# Fitting a nanobody to a charged, aromatic patch on an acetyltransferase

The target is an acetyltransferase from Alteromonadales, and the sequence used here may be only one domain of it. Enzymes of this kind transfer an acetyl group from a donor molecule to an acceptor.

Target sequence: MEIRQASLDELLAVLTQIPEMQQLNDVAALQARIGERPYLALVAYRQQQPVACKLGYEWDQHTFYSWLGGVLPEQRKSGLAQRLLEQQQLWARQHGYQTMRVKSMNRYPNMLRLLINNGYQIVDYEHRGSPDNAKIYFAKSL

The binder is a nanobody, a single antibody domain that meets its target mainly through three loops, CDR1, CDR2 and CDR3. Residues are numbered sequentially along each chain.

Starting binder sequence: QVQLVESGGGLVQAGGSLRLSCAASGSLTSISRAGWYRQAPGKQRELVAAIFSRGGIKYADSVKGRFTLSRDNAKNTVYLQMNSLKPEDTAVYYCNVEDFRDYWGQGTQVTVSS

Folding the sequences together gives this model.
Amino acid sequence: MEIRQASLDELLAVLTQIPEMQQLNDVAALQARIGERPYLALVAYRQQQPVACKLGYEWDQHTFYSWLGGVLPEQRKSGLAQRLLEQQQLWARQHGYQTMRVKSMNRYPNMLRLLINNGYQIVDYEHRGSPDNAKIYFAKSL
Amino acid sequence: QVQLVESGGGLVQAGGSLRLSCAASGSLTSISRAGWYRQAPGKQRELVAAIFSRGGIKYADSVKGRFTLSRDNAKNTVYLQMNSLKPEDTAVYYCNVEDFRDYWGQGTQVTVSS
Repeated sequence: MEIRQASLDELLAVLTQIPEMQQLNDVAALQARIGERPYLALVAYRQQQPVACKLGYEWDQHTFYSWLGGVLPEQRKSGLAQRLLEQQQLWARQHGYQTMRVKSMNRYPNMLRLLINNGYQIVDYEHRGSPDNAKIYFAKSL
Repeated sequence: QVQLVESGGGLVQAGGSLRLSCAASGSLTSISRAGWYRQAPGKQRELVAAIFSRGGIKYADSVKGRFTLSRDNAKNTVYLQMNSLKPEDTAVYYCNVEDFRDYWGQGTQVTVSS
């Protein structure tokens, strides 16, 4: 199993196979959101098949934002999300960022557990009509 | 608590100009991106223009050269100067500010007649 920096095209190839993420289908849309900001796209490969991804971009000069990611359902519980999180944090530290930011929701309990177990703190909660739709805001010092 | 207050929309003839403004009320600490999106009836919301924390600006191809985004940091306000307007620019224009939370205005209608 190998994790490497990848193109947005390679990242989208994985992301569109993740049921929760199928609304994003255009590299141009991803690039428009990121703009000219520094970004990191990571893809995990198993036996030459892309099975997981993680995408983040510079929030400001001190903060890196983890925006999108996921693991194919059949590859979950294999430690891929943990390894991707670690590689993203390492890259961000090496590039001078001091803080990671992440947003999640109650409907993604495995992501919530991953973040808490990795020292992320809940710093804000945005109620959006129901507990499942609430946004949960995390930050971690690097 | 932040609210975005949009103004400057309306009806204008093709070839005309409008200037949209978006003022943030409340405390903003670290704006990563601020700008404008638009949505025409029956279409998806699309980026029009955005300015980023380091000052870079991105425009949609369809508005390059005609629209100018600017920011007044002292007033927490962004402006969209729209020149050479076309009927295709008819849409509801939404202000968006990405601070920590993602803030959206209520929208302002722009209608460009032939």

The chosen site is a difficult mixture. One edge is helical and carries the target's Arg33, with Arg37 in the loop just after it. Beside it lie strands that alternate between charge and aromatic surface: Glu58, Trp59 and Asp60 on one, Arg101 and Lys103 on another, Asp124 and Glu126 on a third, with Tyr65, Tyr137 and Phe138 close by. Positive and negative patches sit side by side, so a binder must place each charge with care and still find greasy surface to cover. Every structure and every outcome below is computed, not measured, and nobody yet knows whether any of these designs binds.

## Ser32 to Val with Arg54 to Gly

The starting design is the first current lead. Its Ser32, in CDR1, hydrogen-bonds to the target's Arg37 and to the backbone of Trp59, and rests against the Trp59 side chain. Arg54, in CDR2, forms a salt bridge with the target's Glu58 and lies against Gln61. This variant replaces both residues.

It is far less likely to bind, by the model, and the lead stays. The predicted placement is too uncertain to read new contacts from. Valine cannot make serine's side-chain hydrogen bonds and glycine cannot pair with Glu58, so either loss may contribute; the pair does not say which matters more.

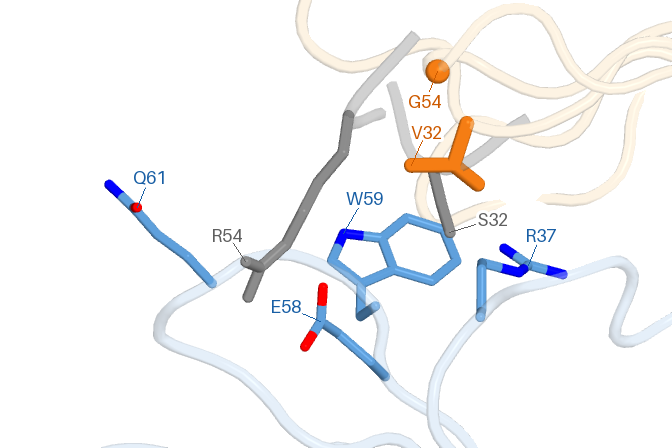
Ser32 to Val and Arg54 to Gly near the target's Arg37, Glu58, Trp59 and Gln61, with old side chains in gray, new ones in orange and target residues in blue. Each close-up shows one of several predicted models, with close polar atoms joined by dashes; a bond that most other predictions lack is treated as absent in the text.

## Ser30 to Asn with Ser53 to Tyr

In the lead, Ser30 of CDR1 hydrogen-bonds through its backbone to the target's Trp59 and also bonds to Asp60. Ser53 of CDR2 hydrogen-bonds to the backbone of Trp59 and sits against Asp60. The two mutations are made together.

Predicted affinity is essentially unchanged, so the lead is kept. Asn30 keeps both of serine's hydrogen bonds. Tyr53 gives up the bond to Trp59 but now covers Gln61 as well as Asp60. Elsewhere, the binder's Arg54 loses its contact with Gln61 and Phe100 loses a backbone hydrogen bond to Lys103. Gains and losses may roughly cancel.

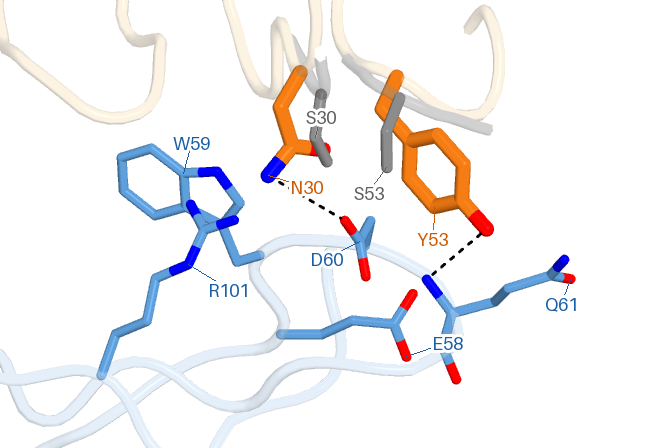
Ser53 to Tyr and Ser30 to Asn, shown with the target's Glu58, Trp59, Asp60, Gln61 and Arg101.

## Ser32 to Arg with Arg33 to Gln

Ser32 returns, with its bonds to the target's Arg37 and the Trp59 backbone. Its neighbor, the binder's Arg33, sits close to the target's own Arg33 and Arg37, like charge facing like. The variant puts an arginine at 32 and removes the one at 33.

The prediction places it far behind the lead, which does not change. No new contacts can be read with confidence. A likely problem is that Arg32 brings a bulky positive charge toward the target's Arg37, but with two mutations at once, the effect of Gln33 stays hidden.

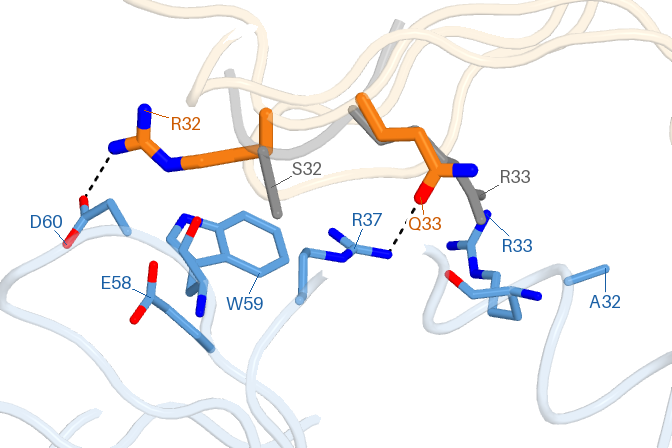
Ser32 to Arg and Arg33 to Gln beside the target's Ala32, Arg33, Arg37, Glu58, Trp59 and Asp60.

## Lys58 to Asn with Glu98 to Asp

Lys58, in CDR2, has no steady contact with the target. Glu98, in CDR3, forms salt bridges with the target's Arg33 and Arg37, hydrogen-bonds to Tyr57 and lies against Trp59. One mutation removes a positive charge; the other shortens an acid by one carbon.

This variant ranks higher, and both mutations carry forward into a new current lead. Asp98 keeps the salt bridge with Arg33, trades Arg37 for Lys103 and stays against Trp59, while losing the bond to Tyr57. Asn58 makes only slight contact with Ala32 and Gly35. The binder's Phe100 also gains contact with Tyr65 and Val102. The shorter acid may let CDR3 settle more closely, though the share owed to each mutation is unknown.

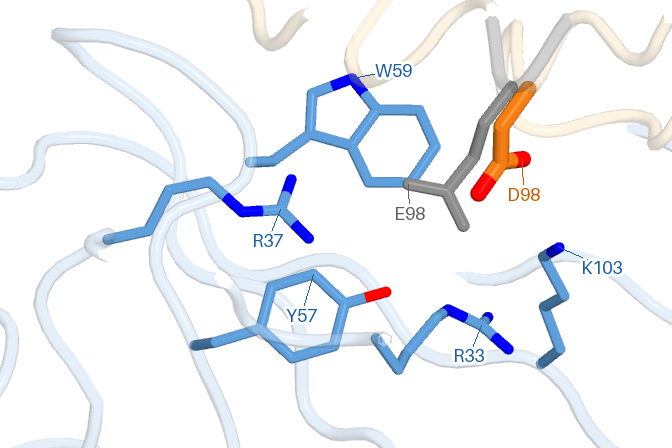
Glu98 to Asp among the target's Arg33, Arg37, Tyr57, Trp59 and Lys103.

## Phe100 to Tyr

Phe100, in CDR3, covers a broad stretch of the target: Trp59, Tyr65, Arg101, Val102, Lys103 and Tyr137. Its backbone also hydrogen-bonds to Lys103. Tyrosine keeps the ring and adds a hydroxyl.

The variant is less likely to bind, by the model, and phenylalanine stays. Tyr100 keeps the backbone bond and gains a side-chain hydrogen bond to the backbone of Phe138, but it no longer touches Trp59, Tyr65 or Val102. The new polar bond probably does not repay the lost packing.

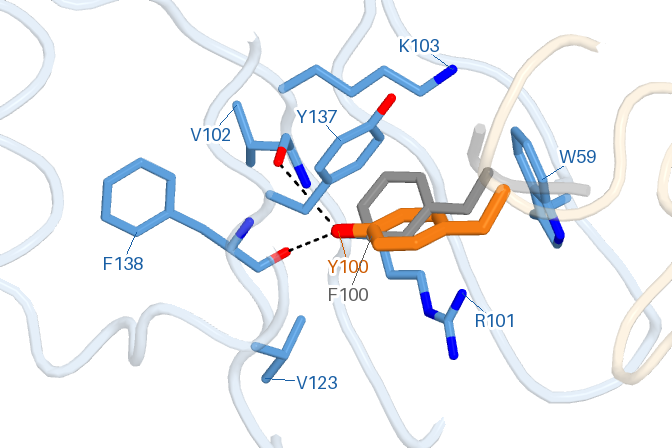
Phe100 to Tyr with the target's Trp59, Arg101, Val102, Lys103, Val123, Tyr137 and Phe138.

## Asn58 to Asp

Asn58, now part of the lead, only grazes the target's Ala32 and Gly35. Aspartate is almost the same size but carries a negative charge.

The two come out level in the prediction, and Asn58 is retained. Asp58 makes only a light contact with Gly35. With so little contact before or after, there is probably little for the mutation to change.

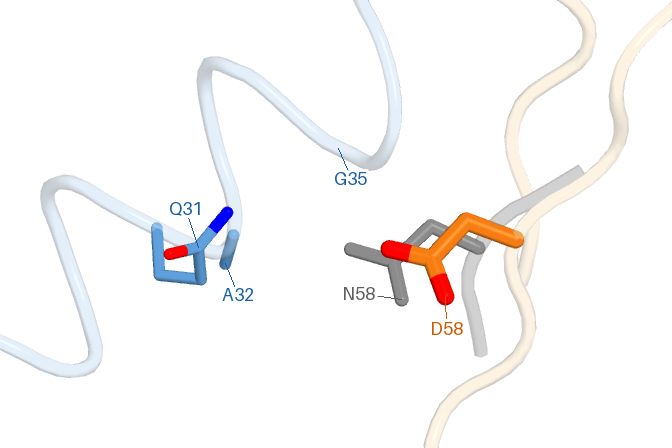
Asn58 to Asp near the target's Gln31, Ala32 and Gly35.

## Ser32 to Phe with Phe52 to Leu

Ser32 still holds its hydrogen bonds to the target's Arg37 and the Trp59 backbone. Phe52, in CDR2, lies against Gly35 and Arg37. The variant places a large ring at 32 and swaps the ring at 52 for a smaller, non-aromatic side chain.

Predicted affinity falls sharply, and neither mutation is kept. The modelled placement is not reliable enough to describe new contacts. Phenylalanine is much larger than serine and cannot replace its hydrogen bonds, which may be a large part of the trouble, but the leucine could also contribute.

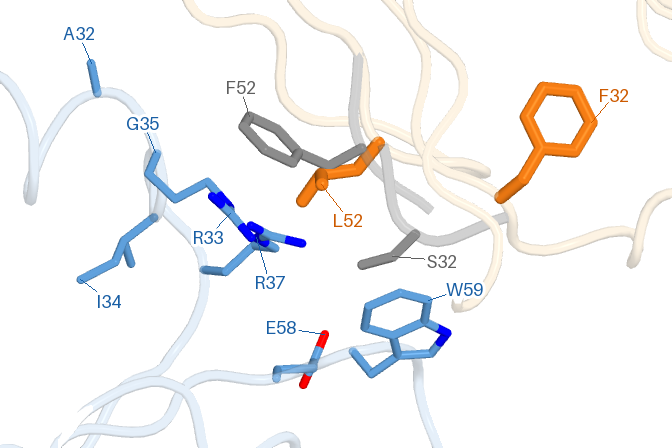
Phe52 to Leu and Ser32 to Phe, laid onto the earlier design's pose, with the target's Ala32, Arg33, Ile34, Gly35, Arg37, Glu58 and Trp59.

## Ser53 to Ala

Ser53 hydrogen-bonds to the backbone of the target's Trp59 and rests against Asp60. Alanine is the same residue without the hydroxyl, so that bond cannot survive.

Even so, the variant comes out ahead in the prediction, and Ala53 joins the current lead. It keeps its contact with Asp60 and loses the hydrogen bond. The contacts do not explain the gain; they show only that this bond is not essential to the modelled interface.

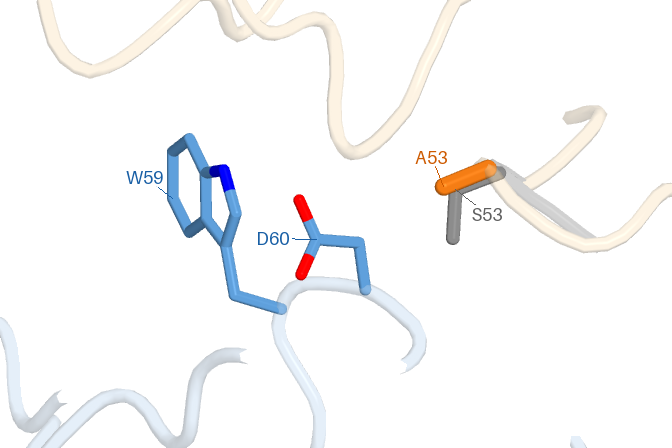
Ser53 to Ala beside the target's Trp59 and Asp60.

## Asn58 to Asp with Arg101 to Gln

In the new lead, Asn58 is better engaged: it hydrogen-bonds to the backbone of the target's Ala32 and lies against Gly35. The binder's Arg101, in CDR3, forms a salt bridge with Asp124, hydrogen-bonds to the backbone of Tyr125 and packs along Glu126 and Tyr137. The variant changes both.

It ranks far lower, so the lead is unchanged. No trustworthy contacts emerge for either new residue. Glutamine has no charge with which to hold Asp124, a plausible cause, though Asp58 cannot be cleared now that position 58 makes a firmer contact.

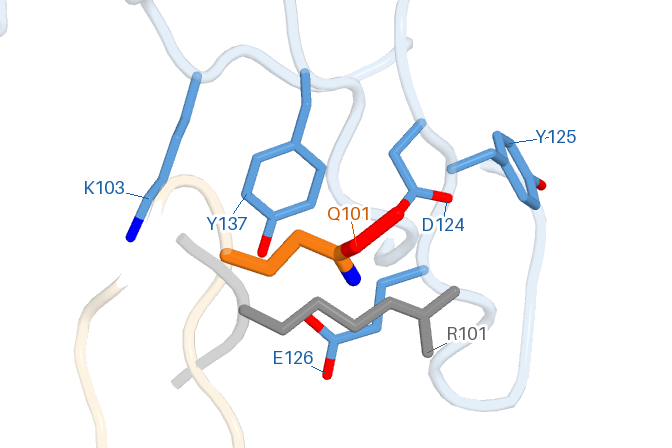
Arg101 to Gln with the target's Lys103, Asp124, Tyr125, Glu126 and Tyr137.

## Phe100 to Tyr, with Ala53 in place

The same mutation is now tried in the updated lead. Phe100 still covers Trp59, Tyr65, Arg101, Val102, Lys103 and Tyr137 and keeps its backbone bond to Lys103.

Once more the tyrosine variant falls behind in the prediction, and Phe100 remains. Tyr100 touches only Arg101, Val123 and Asp124, and the backbone bond is gone. As before, the added hydroxyl seems to come at the expense of broad packing.

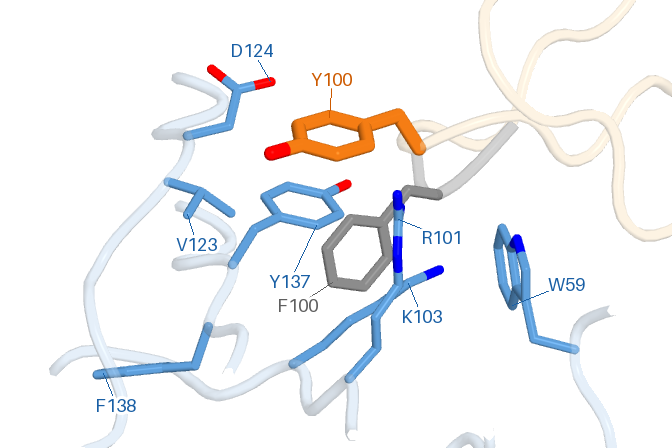
Phe100 to Tyr in the updated lead, with the target's Trp59, Arg101, Lys103, Val123, Asp124, Tyr137 and Phe138.

## Ala53 to Leu with Asp98 to Tyr

Ala53 sits against the target's Asp60. Asp98 forms a salt bridge with Lys103 and lies against Trp59. The variant enlarges the first side chain and replaces the acid at the second with an aromatic residue.

By the model, binding becomes far less likely, and both original residues stay. The new contacts cannot be read reliably. Tyrosine lacks the negative charge that pairs with Lys103, a reasonable suspect, but the bulkier Leu53 may share the blame.

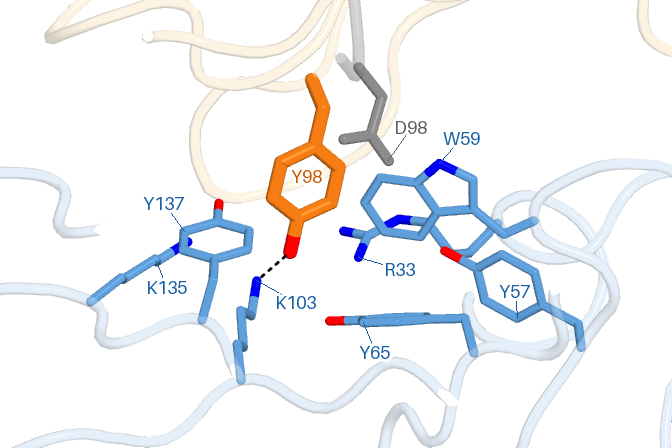
Asp98 to Tyr near the target's Arg33, Tyr57, Trp59, Tyr65, Lys103, Lys135 and Tyr137.

## Ser32 to Thr

Here Ser32 changes alone. It bonds to the target's Arg37 and the backbone of Trp59, and packs against Trp59. Threonine keeps the hydroxyl and adds one methyl group.

Predicted affinity drops by a large margin, and serine stays. Thr32 still packs against Trp59 but loses both hydrogen bonds. The neighboring Ser30 loses its bonds to Trp59 and Asp60 too, while Phe52 gains contact with Ile34. The extra methyl is probably enough to disturb a tight fit.

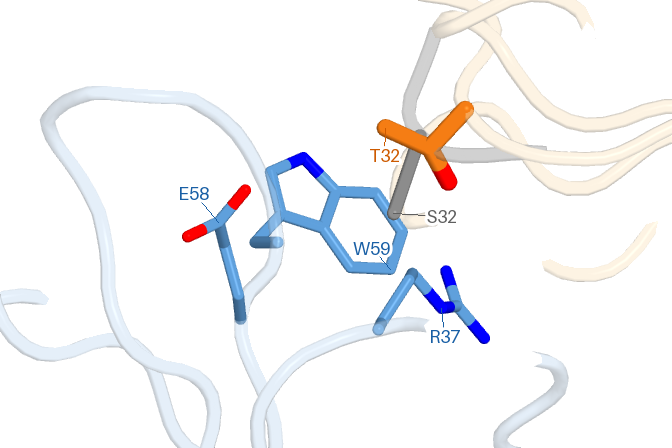
Ser32 to Thr with the target's Arg37, Glu58 and Trp59.

## Arg33 to Phe

The binder's Arg33 still faces the target's Arg33 and Arg37, packing against the former despite the like charges. Phenylalanine removes the charge and offers a flat aromatic face.

This variant is more likely to bind, by the model, and Phe33 enters the current lead. It keeps packing against the target's Arg33. Around it, the binder's Ser32 gains a backbone hydrogen bond to Arg37, Tyr37 of the framework bonds to the target's Arg33, and Phe52 reaches Ile34. Replacing repulsion with an uncharged surface that still covers the arginine likely helps.

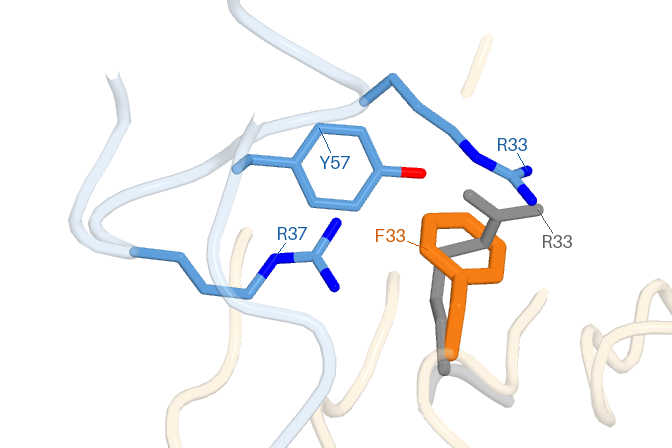
Arg33 to Phe beside the target's Arg33, Arg37 and Tyr57.

## Ser32 to Ile

With Phe33 next door, Ser32 bonds to the target's Arg37 through both backbone and side chain, while still bonding to the Trp59 backbone and packing on Trp59. Isoleucine is larger and has no hydroxyl.

The variant lands far behind the lead, and Ser32 is kept. Its modelled placement is too unsure to give contacts. The loss of side-chain hydrogen bonding, together with added bulk, fits the result.

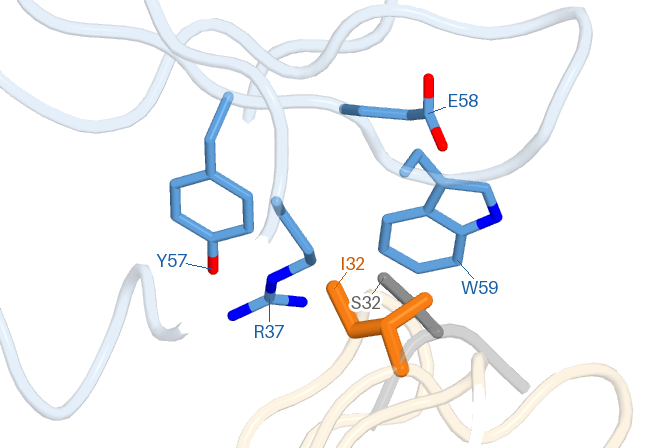
Ser32 to Ile with the target's Arg37, Tyr57, Glu58 and Trp59.

## Arg54 to Asn with Arg101 to Lys

Two of the binder's arginines change together. Arg54 pairs with the target's Glu58 and covers Gln61; Arg101 pairs with Asp124, bonds to the Tyr125 backbone and packs on Glu126 and Tyr137.

Predicted affinity falls steeply, so both arginines stay. Asn54 only skims Arg37 and Glu58, without a salt bridge. Lys101 holds its salt bridge with Asp124 and its contact with Tyr137 but loses the rest, and Asn58 drops its bond to the Ala32 backbone. The lost charge at 54 is a likely contributor, though the pair cannot be separated.

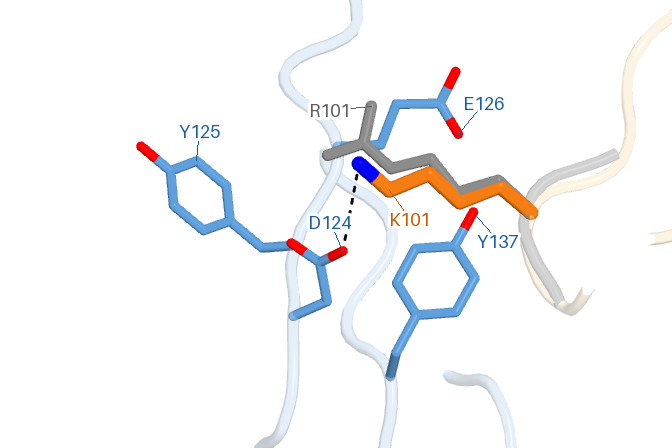
Arg101 to Lys with the target's Asp124, Tyr125, Glu126 and Tyr137.

## Phe33 to Gly

Phe33 packs against the target's Arg33. Glycine strips the position of its side chain altogether.

The result ranks far below the lead, and Phe33 stays. No dependable contacts can be described. Glycine avoids the charge clash just as phenylalanine does, so removing the charge is evidently not enough in the model; the ring's packing probably matters too.

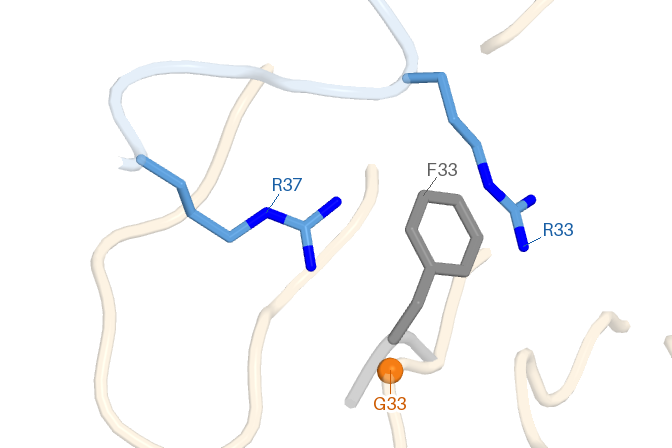
Phe33 to Gly, laid onto the earlier design's pose, with the target's Arg33 and Arg37.

## Ser32 to Val

Valine returns at position 32, this time alone. Ser32 holds its bonds to the target's Arg37 and the Trp59 backbone and packs on Trp59; valine is close to threonine in shape but has no hydroxyl.

The model again gives a much lower chance of binding, and serine remains. Val32 keeps only the packing on Trp59. Ser30 loses its hydrogen bonds to Trp59, and Ala53 loses its contact with Asp60. Packing alone does not seem to make up for the missing hydrogen bonds.

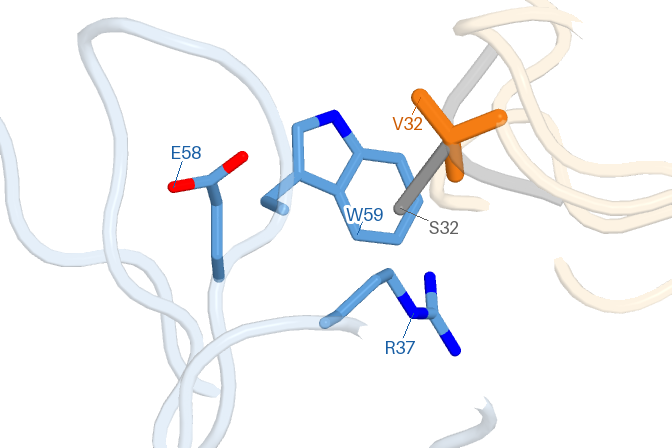
Ser32 to Val with the target's Arg37, Glu58 and Trp59.

## The best design

The overall best is the lead that took on Phe33. It differs from the start by four mutations: Arg33 to Phe, Ser53 to Ala, Lys58 to Asn and Glu98 to Asp. It ranks far higher than the starting design, and its interface is modelled with confidence.

Final binder sequence: QVQLVESGGGLVQAGGSLRLSCAASGSLTSISFAGWYRQAPGKQRELVAAIFARGGINYADSVKGRFTLSRDNAKNTVYLQMNSLKPEDTAVYYCNVDDFRDYWGQGTQVTVSS

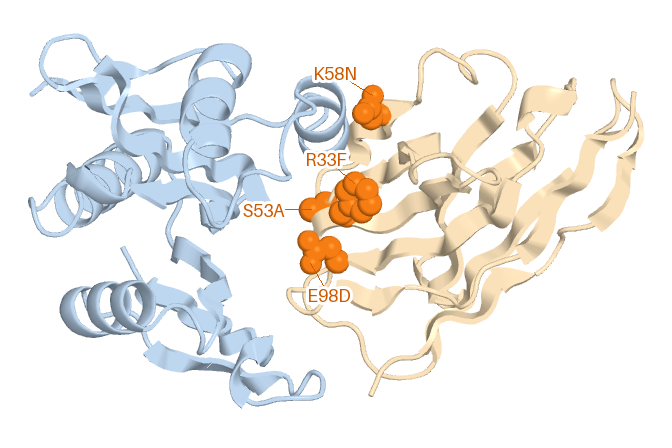
The whole final complex, with the target in pale blue, the binder in pale orange and the side chains that differ from the start as orange spheres.

## What this target wants from a binder

The predictions favor a small, hydrogen-bonding serine at position 32, between the target's Arg37 and Trp59. This is the firmest lesson: valine, threonine and isoleucine each fail badly on their own, so neither a hydroxyl with extra bulk nor greasy packing is enough. Next to it, position 33 favors an aromatic ring against the target's Arg33. Arginine is worse there, and glycine much worse.

Position 100 favors phenylalanine, spread over the aromatic and aliphatic surface around Trp59, Tyr65 and Val102. Tyrosine lowers the ranking both times. Position 53 does well with alanine, even without a hydrogen bond; larger residues there were tried only alongside other mutations.

The charged positions carry more doubt. An acid at 98 suits the target's Arg33 and Lys103, and aspartate belongs to the best design, but it arrived together with Asn58. Arginines at 54 and 101 face Glu58 and Asp124, and every variant that replaces either one falls far behind, though always as part of a pair. Keeping them is the cautious choice. At 58, asparagine and aspartate look interchangeable when tested alone, before Ala53 joined the lead.

What the predictions advise against is bulk at position 32, positive charge facing the target's Arg33 and Arg37, and extra polarity on the ring at 100.